Side-chain swaps in an antibody Fv modelled against a Helotiales HET-domain-containing protein

The binder, an antibody Fv, covered a surface of helices and loops on a HET-domain-containing protein from Helotiales. The helices presented mostly aromatic and aliphatic side chains, while the neighboring loops added charged groups and exposed backbone. All structures and outcomes described here were computed, and none was tested experimentally.

Target sequence: MRLLQYNNDGELSLTKDFIGDEIPKYTVLSHTWGADTEEVTYRDLINSTGKSKVGYEKIRFCGGQARRDDLHNFWVDTCCINKSSDRELSEAINSMFRWYRKAAKCYVYLTDVSTNDQIDLSLQPWEAAFGNSRWFTRGWTLQELIAPLSVEFFYSNGNRLGDKKSLEGQLHKITGIPVSALQSSPLSEFSFDERIS

Starting design: VH: EVQLVESGGGLVQPGGSLRLSCAASGFLFILFPMSWVRQAPGKGLEWVANIMGLVSKTYYLDSLKGRFTISRDNAKNSLYLQMNSLRAEDTAVYYCARFGVFQSDALDPWGQGTLVTVSS VL: DIQMTQSPSSLSASVGDRVTITCRASQGIDSDLAWYQQKPGKAPKLLLYAASSLKSGVPSRFSGSGSGTDFTLTISSLQPEDFATYYCQQDYTLLFTFGQGTKVEIK

The two are predicted to dock like this:
Amino acid sequence: MRLLQYNNDGELSLTKDFIGDEIPKYTVLSHTWGADTEEVTYRDLINSTGKSKVGYEKIRFCGGQARRDDLHNFWVDTCCINKSSDRELSEAINSMFRWYRKAAKCYVYLTDVSTNDQIDLSLQPWEAAFGNSRWFTRGWTLQELIAPLSVEFFYSNGNRLGDKKSLEGQLHKITGIPVSALQSSPLSEFSFDERIS
Amino acid sequence: EVQLVESGGGLVQPGGSLRLSCAASGFLFILFPMSWVRQAPGKGLEWVANIMGLVSKTYYLDSLKGRFTISRDNAKNSLYLQMNSLRAEDTAVYYCARFGVFQSDALDPWGQGTLVTVSS
Amino acid sequence: DIQMTQSPSSLSASVGDRVTITCRASQGIDSDLAWYQQKPGKAPKLLLYAASSLKSGVPSRFSGSGSGTDFTLTISSLQPEDFATYYCQQDYTLLFTFGQGTKVEIK
């Protein structure tokens, strides 16, 4: 598992490939992918390119939020996985539930949910925009919501919207996921770790 | 290797019922959303239903709501389609398919299909 | 719902020809489009996803382009094994829709 961190110079770098117990504490980004050409890739990080890509804002958000939470390692699927390797991509698909599960925090960056003015006293506009987010229309998103114990949601401006616990009712309405599954108890019913092993 | 094998197709009278099954192997079934897609003889592909991984959230072609039910048994690595009140226009090959591509909801692989014929 | 319209409905071409198939969505779908190939009597096979991303093992003569509402599948040099029907499919929502299909015949 490769992670991201900022060097003392403020430059983004990939770590070595950690195995087993040597994996440090990390956060994970959950996001809706943009166009392939606008996402920061593994190759971009190796070559120190991609800062001008639209997708770089998501990386900067994730690293900034991790630092605010006193966490120094983070994971982003678009650039921590070498998609040119069929073997690595297959391994990542089979491991992603475990990687999201073991994350210290999962940050959901909702690029399509904004507030132009936090002075707006109407809370209904954010609730409608939240429910209509493209993030919820991805089949893989449910794994990224259920697996982590800590899931925090953020507006496009980087401000915190809520978390899995405080938004439990809205998440149930939007996704149909039972409240028990959102409370991290559902894996005992499925014996998921036994099936993965 | 990933394999999907459909079964349960056959000849049924209008108004009858059938339950299709799809046996999955070669991957962690519980993690993958699954789909049913049908193709009437000589016609194009028509999406039928989706069911999410880890949870039982379901999605249906609007015209089939109430007659068709998608379900899964994760312990048996099996996907099901219960079809009730069958009509002649439901005659088709029914394909089981997996959400198969990282970062996309595109379908890969597909089963070979099972034929359902609704005829008096 | 999101309607997908393919053009042409069929075409004939010779081996080595460049073939172009178009797919239009009734609303913006970003890049959430897949292309499938289906040979007679066989299940469909995924060729491209996310409008332009080639599935592993698919020949490089296949390419995709477009975003928003207008999408194109291109076969740069048609081969005898490319005789098939091609379908586009939007996955912008979990209520999938397919195009009507384009039958490619090789002369």

Numbering is sequential along each chain, rather than by an antibody scheme. Binder residues carry the prefix VH or VL, and residues without a prefix belong to the target. At the start, VH F102 in CDR-H3 lay among W33, D77, I81, L89, I93 and M96. CDR-H1 and CDR-H2 covered F97, W140 and Q143, and VL D32 formed a salt bridge with R134. Each variant was made from, and compared with, the best design so far, called the working design.

The first variant combined VH I30F, VH L54I, VL D30S and VL S31R, and its predicted binding was stronger. VL R31 reached A35, where serine had made no steady contact, while VL position 30 still only grazed R134. VH I54 kept F97 and Q143 but lost I146, and VH F30 gave up packing against F190 and F192. Nearby, VH V101 gained contact with I93 and W140, and VH Q103 formed a hydrogen bond to D36. No single swap could be credited, and all four entered the working design.

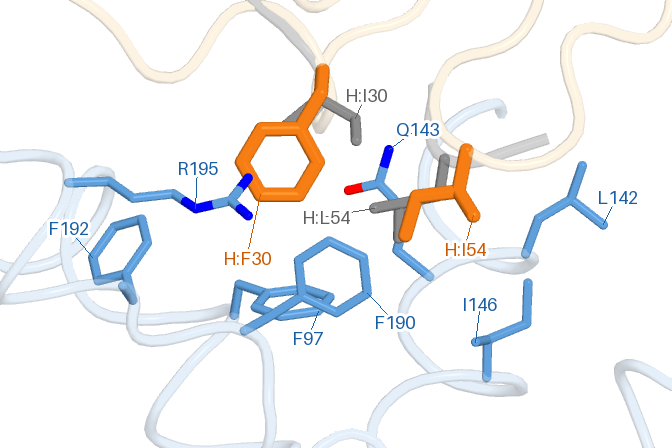
VH L54I and VH I30F with F97, Q143, I146, F190 and F192, showing old side chains in gray, new ones in orange and target residues in blue. Dashes in these pictures mark polar contacts in a single prediction; the text counts only contacts that most of the models share.

VH V101P, in CDR-H3, was computed to be strongly unfavorable. Valine had packed against I93 and W140, whereas the proline variant could not be placed confidently on the target. Proline restricts the backbone and removes an amide hydrogen, either of which may have disturbed the loop.

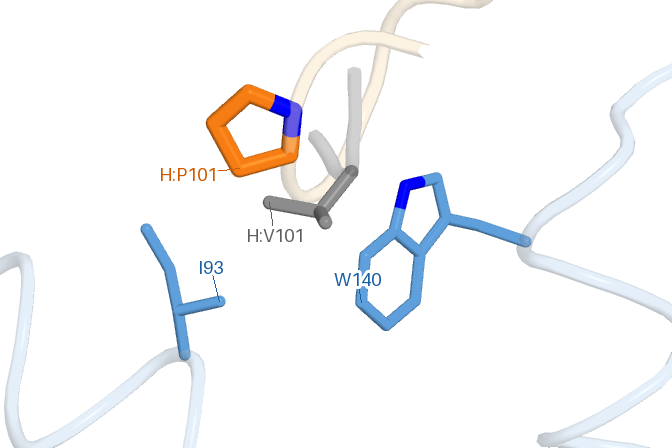
VH V101P with I93 and W140.

Pairing VH L28N with VH V101P gave much weaker predicted binding. The CDR-H1 leucine had rested on F192, a ring less suited to polar asparagine. No reliable pose emerged, but because the proline alone had done the same, the effect of the asparagine remained unknown.

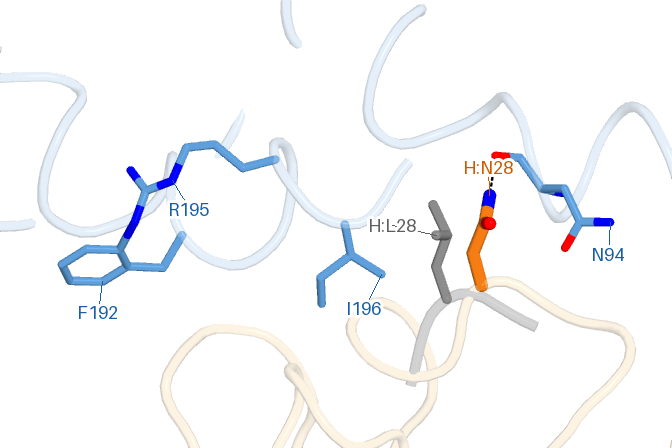
VH L28N with N94, F192, R195 and I196.

A variant carrying VH G53N, VH F102G, VL S52K and VL Y92F was computed to be highly unfavorable. Its binding mode was uncertain. VH G53 and VL S52 had only brushed Q143 and D36, respectively, and VL Y92 had lain against R134. Removing the VH F102 ring from its largely hydrophobic pocket was the likeliest cause, although it was not isolated.

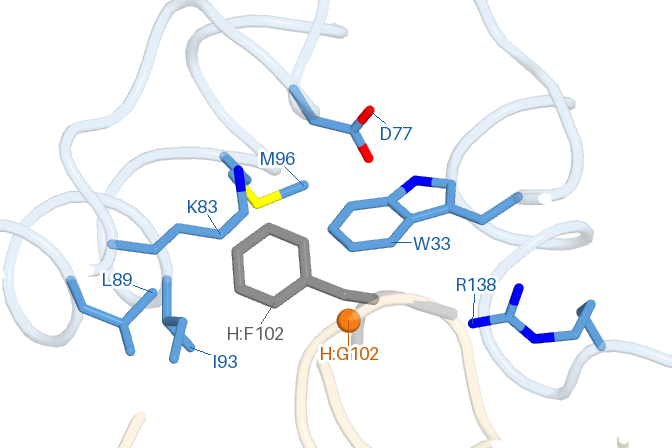
VH F102G, overlaid on the earlier design's pose, with W33, D77, L89, I93 and M96.

With VH S104W alone, predicted binding was far weaker. This CDR-H3 serine had made only marginal contact with R138, yet replacing it left no dependable pose. The position probably lacked room for an indole ring, so sparse contact did not imply free space.

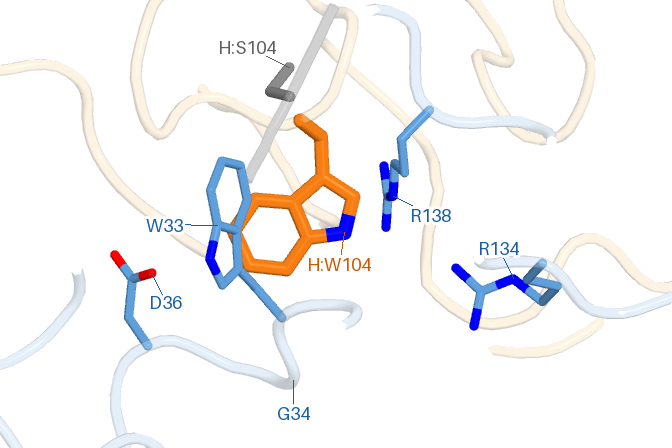
VH S104W with W33, G34, D36, R134 and R138.

The single swap VH F102L was computed to be unfavorable. Leucine retained W33, L89, I93 and M96 but lost D77, I81 and the backbone hydrogen bond to R138. The adjacent VH V101 also stopped packing against I93 and W140, and new hydrogen bonds elsewhere did not compensate. The pocket appeared to prefer the reach and flat face of phenylalanine to a smaller hydrophobic group.

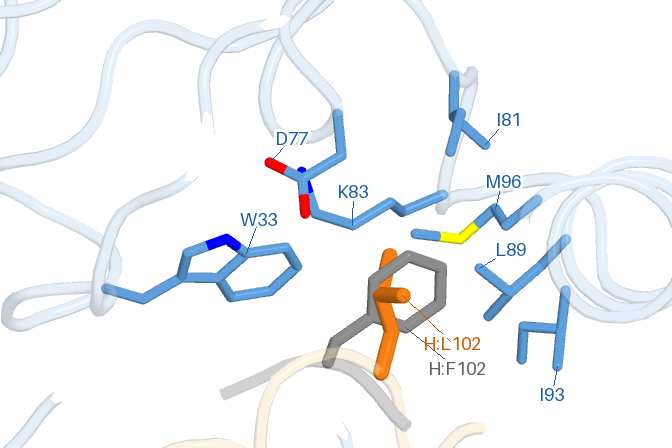
VH F102L with W33, D77, I81, L89, I93 and M96.

VH L28F, VH F30H, VH D105Y and VL Y92N together made predicted binding much weaker. No pose was well defined. The replaced residues had touched F192, R195 (faintly), R138 and R134, respectively. VH D105 in CDR-H3 had both paired with the charge of R138 and hydrogen-bonded to the G139 backbone, so losing its carboxylate was a plausible, unconfirmed explanation.

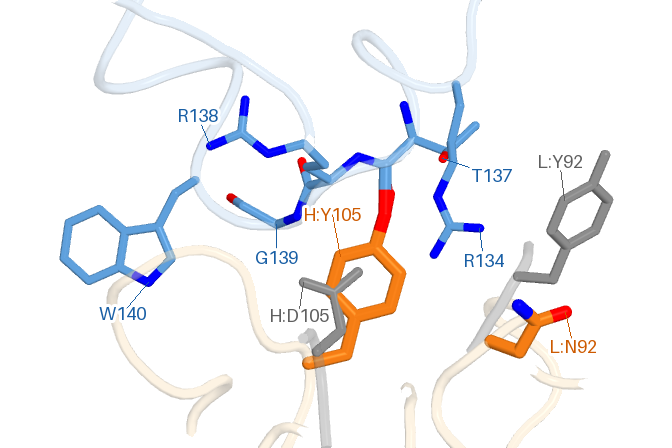
VH D105Y and VL Y92N with R134, T137, R138 and G139.

The CDR-H3 pair VH F99S and VH Q103Y was computed to be strongly unfavorable. The phenylalanine had covered G139, and the glutamine had packed on W33 while hydrogen-bonding to D36. The variant had no trustworthy pose, which could reflect lost packing at one position, crowding at the other, or both.

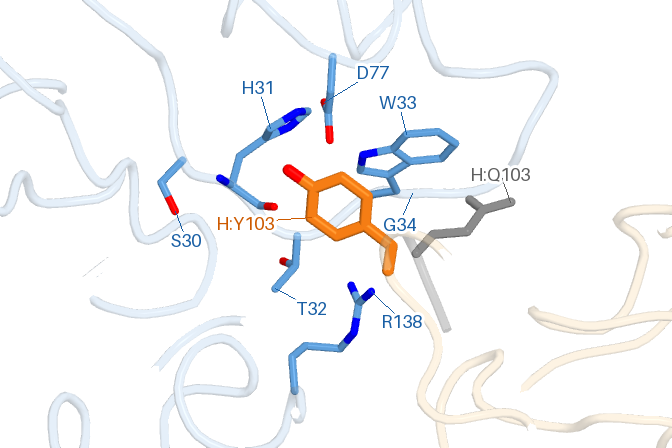
VH Q103Y, overlaid on the earlier design's pose, with H31, W33, G34, D77 and R138.

Predicted binding was weaker for VH D105E with VL R31L. Glutamate preserved the salt bridge to R138 and the hydrogen bond to G139, and the CDR-L1 leucine touched G34 as well as A35. VH F99 lost G139, perhaps displaced by the longer acid, but the contacts did not clearly account for the result. The working design was unchanged.

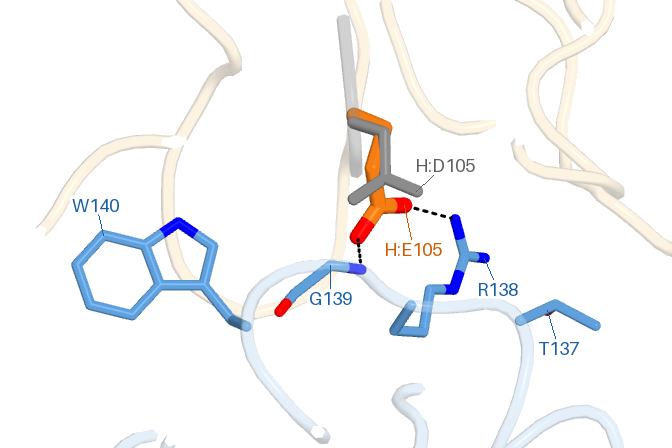
VH D105E with T137, R138, G139 and W140.

In CDR-H1, VH L31W plus VH P33E proved highly unfavorable in the calculation. Leucine had fitted against F97 and W140, with its backbone bonded to Q143, and proline had lain on G139. The complex could no longer be modelled with confidence. Added bulk and a new charge may each have been hard to accommodate on this closely packed patch.

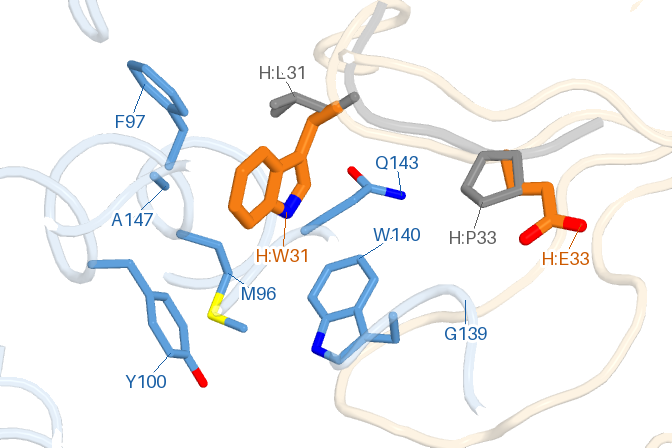
VH L31W and VH P33E with F97, G139, W140 and Q143.

VH F32Y, in the same loop, gave stronger predicted binding. Tyrosine stayed against W140, and its hydroxyl made no evident hydrogen bond. VH L31 gained N94 and VH P33 gained W140, while VH L28 left F192, suggesting that the loop had settled differently against the target. The swap joined the working design.

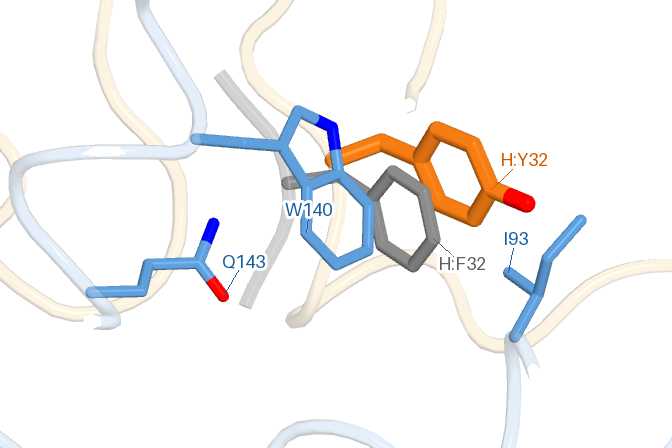
VH F32Y with I93, W140 and Q143.

Combining VH F30Y with VH V101M made predicted binding far weaker. The tyrosine reached F192 and I196, where phenylalanine had no steady partner. Methionine, however, replaced the packing of valine against I93 and W140 with a backbone hydrogen bond to W140, and VH G100 and VH F102 lost their backbone bonds to W140 and R138. Disruption of CDR-H3 probably outweighed the peripheral gain.

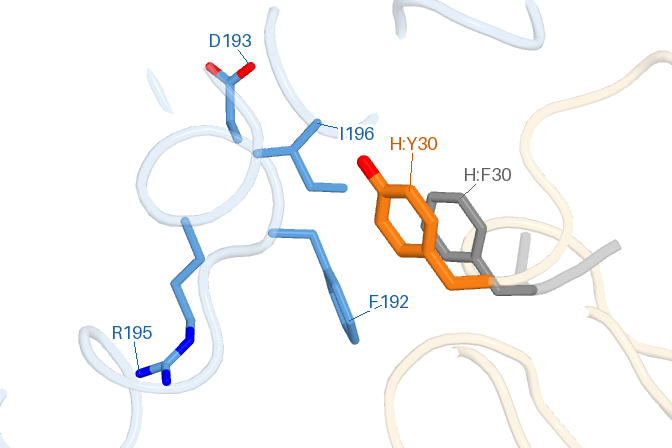
VH F30Y with F192, D193, R195 and I196.

VH D105E with VL L94S was computed to be strongly unfavorable. The pose shifted, and glutamate kept its bond to G139 but lost the salt bridge to R138, which now paired with VL D32. The CDR-L3 serine scarcely reached T137, on which leucine had packed, and VH F99 again lost G139. Both variants containing this glutamate thus fared worse, although neither tested it alone.

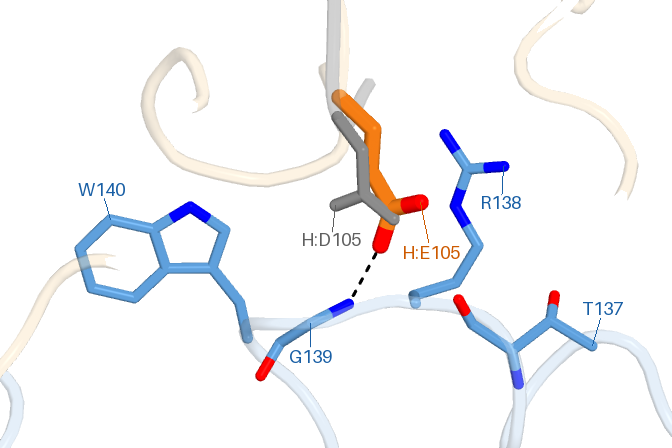
VH D105E with T137, R138, G139 and W140.

For the CDR-L3 swaps VL Y92R and VL L94T, predicted binding was stronger. Arginine kept the packing on R134 and the backbone bond to T137, despite bringing like charges close together. VL D32 gained packing on R134 and may have offset the repulsion. Threonine maintained the contact with T137 that serine had largely lost, possibly through its methyl group. Both swaps were carried forward, their separate effects unresolved.

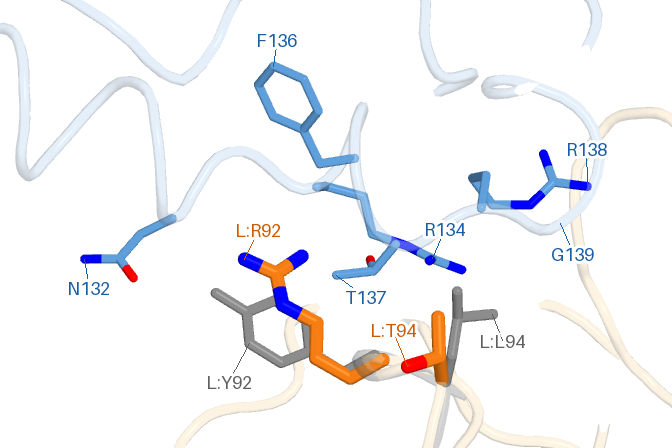
VL Y92R and VL L94T with N132, R134, T137 and R138.

VH G26R together with VH Q103Y gave much weaker predicted binding. The glycine had no steady target contact, whereas the glutamine had packed on W33 and hydrogen-bonded to D36 and the G34 backbone. As with the earlier variant containing this tyrosine, no confident placement was found. This implicated the loss of the glutamine, without excluding an effect of the arginine.

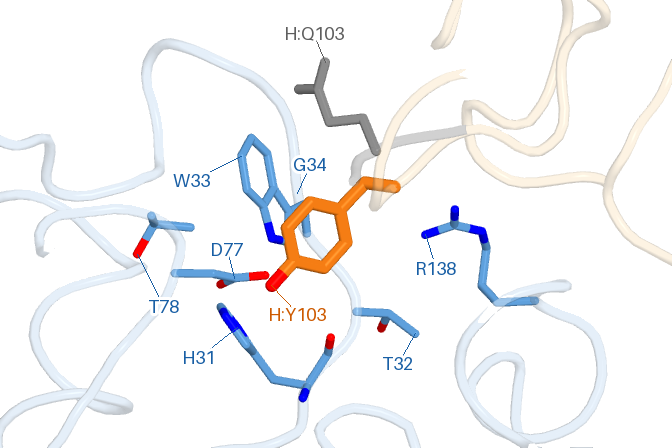
VH Q103Y, overlaid on the earlier design's pose, with H31, W33, G34, D77 and R138.

The combination of VH Y32W and VH K57V was computed to be favorable. Tryptophan packed against I93 and W140, as tyrosine by then did, presumably with a broader face. In CDR-H2, valine exchanged the lysine's contact with T175 for one with I177, a good hydrophobic match. VL R92 also gained a hydrogen bond to the N132 backbone. Either swap could have been responsible, and both passed into the working design.

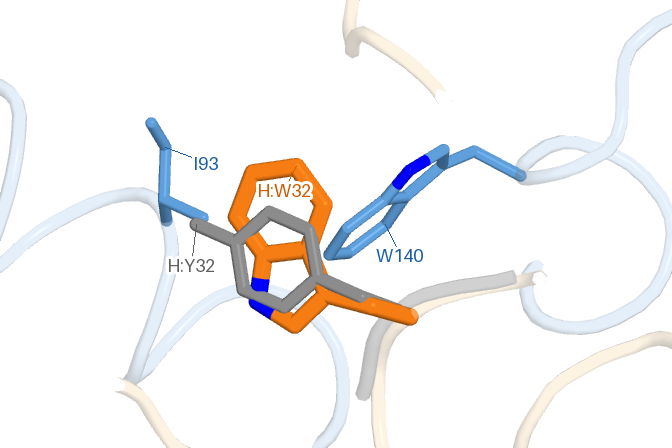
VH Y32W with I93 and W140.

With VH L28I and VH S104F, predicted binding was far weaker. Isoleucine touched N94 just as leucine had. Phenylalanine gained packing on W33 and a backbone bond to W140, but VH L31 and VH P33 both lost W140, and VH L31 lost its bond to Q143. Given the earlier tryptophan result, a ring at VH position 104 probably forced the surrounding loops out of place.

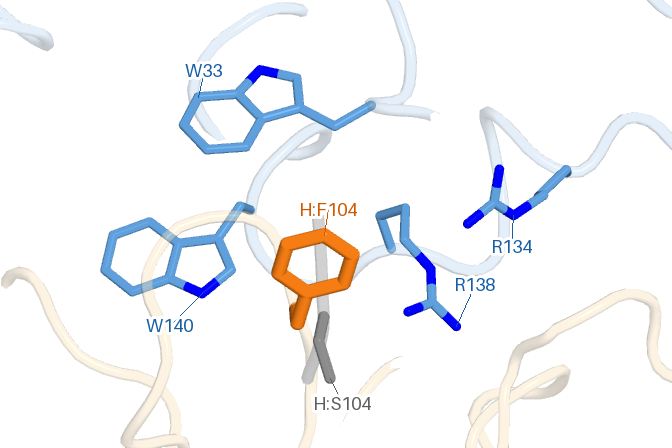
VH S104F with W33, R134, R138 and W140.

The best design overall was therefore the one obtained with VH Y32W and VH K57V. Relative to the start, it carried VH I30F, VH F32W, VH L54I, VH K57V, VL D30S, VL S31R, VL Y92R and VL L94T. Its predicted binding was much stronger, and its interface was modelled with confidence.

Final design: VH: EVQLVESGGGLVQPGGSLRLSCAASGFLFFLWPMSWVRQAPGKGLEWVANIMGIVSVTYYLDSLKGRFTISRDNAKNSLYLQMNSLRAEDTAVYYCARFGVFQSDALDPWGQGTLVTVSS VL: DIQMTQSPSSLSASVGDRVTITCRASQGISRDLAWYQQKPGKAPKLLLYAASSLKSGVPSRFSGSGSGTDFTLTISSLQPEDFATYYCQQDRTTLFTFGQGTKVEIK

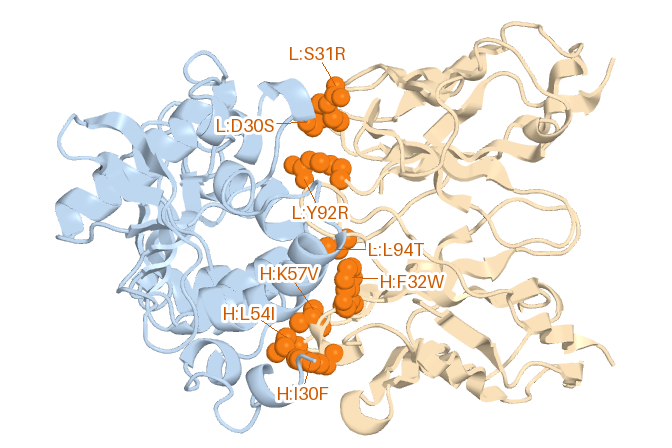
The final complex, with the target in pale blue, the binder in pale orange and side chains that differ from the start as orange spheres.

The predictions favored a conserved CDR-H3 core with adjustments around it. That core comprised phenylalanine at VH 102 in the pocket lined by W33, L89, I93 and M96, valine at VH 101 against I93 and W140, and a small residue at VH 104. Less directly, they supported glutamine at VH 103 beside D36, aspartate at VH 105 against R138, and phenylalanine at VH 99 over G139. Around W140, they favored tyrosine or tryptophan at VH 32, flanked by leucine and proline. Aliphatic CDR-H2 residues suited F97 and I177, and the best design met R134, T137 and R138 with VL D32, VL D91, VL R92 and VL T94.

The clearest swaps to avoid were proline at VH 101, leucine at VH 102 and tryptophan at VH 104. Methionine at VH 101, glycine at VH 102, tyrosine at VH 103, phenylalanine at VH 104 and glutamate or tyrosine at VH 105 were disfavored too, though tested only in combination. New contacts did not improve predicted binding when they came at the expense of the packing around I93 and W140.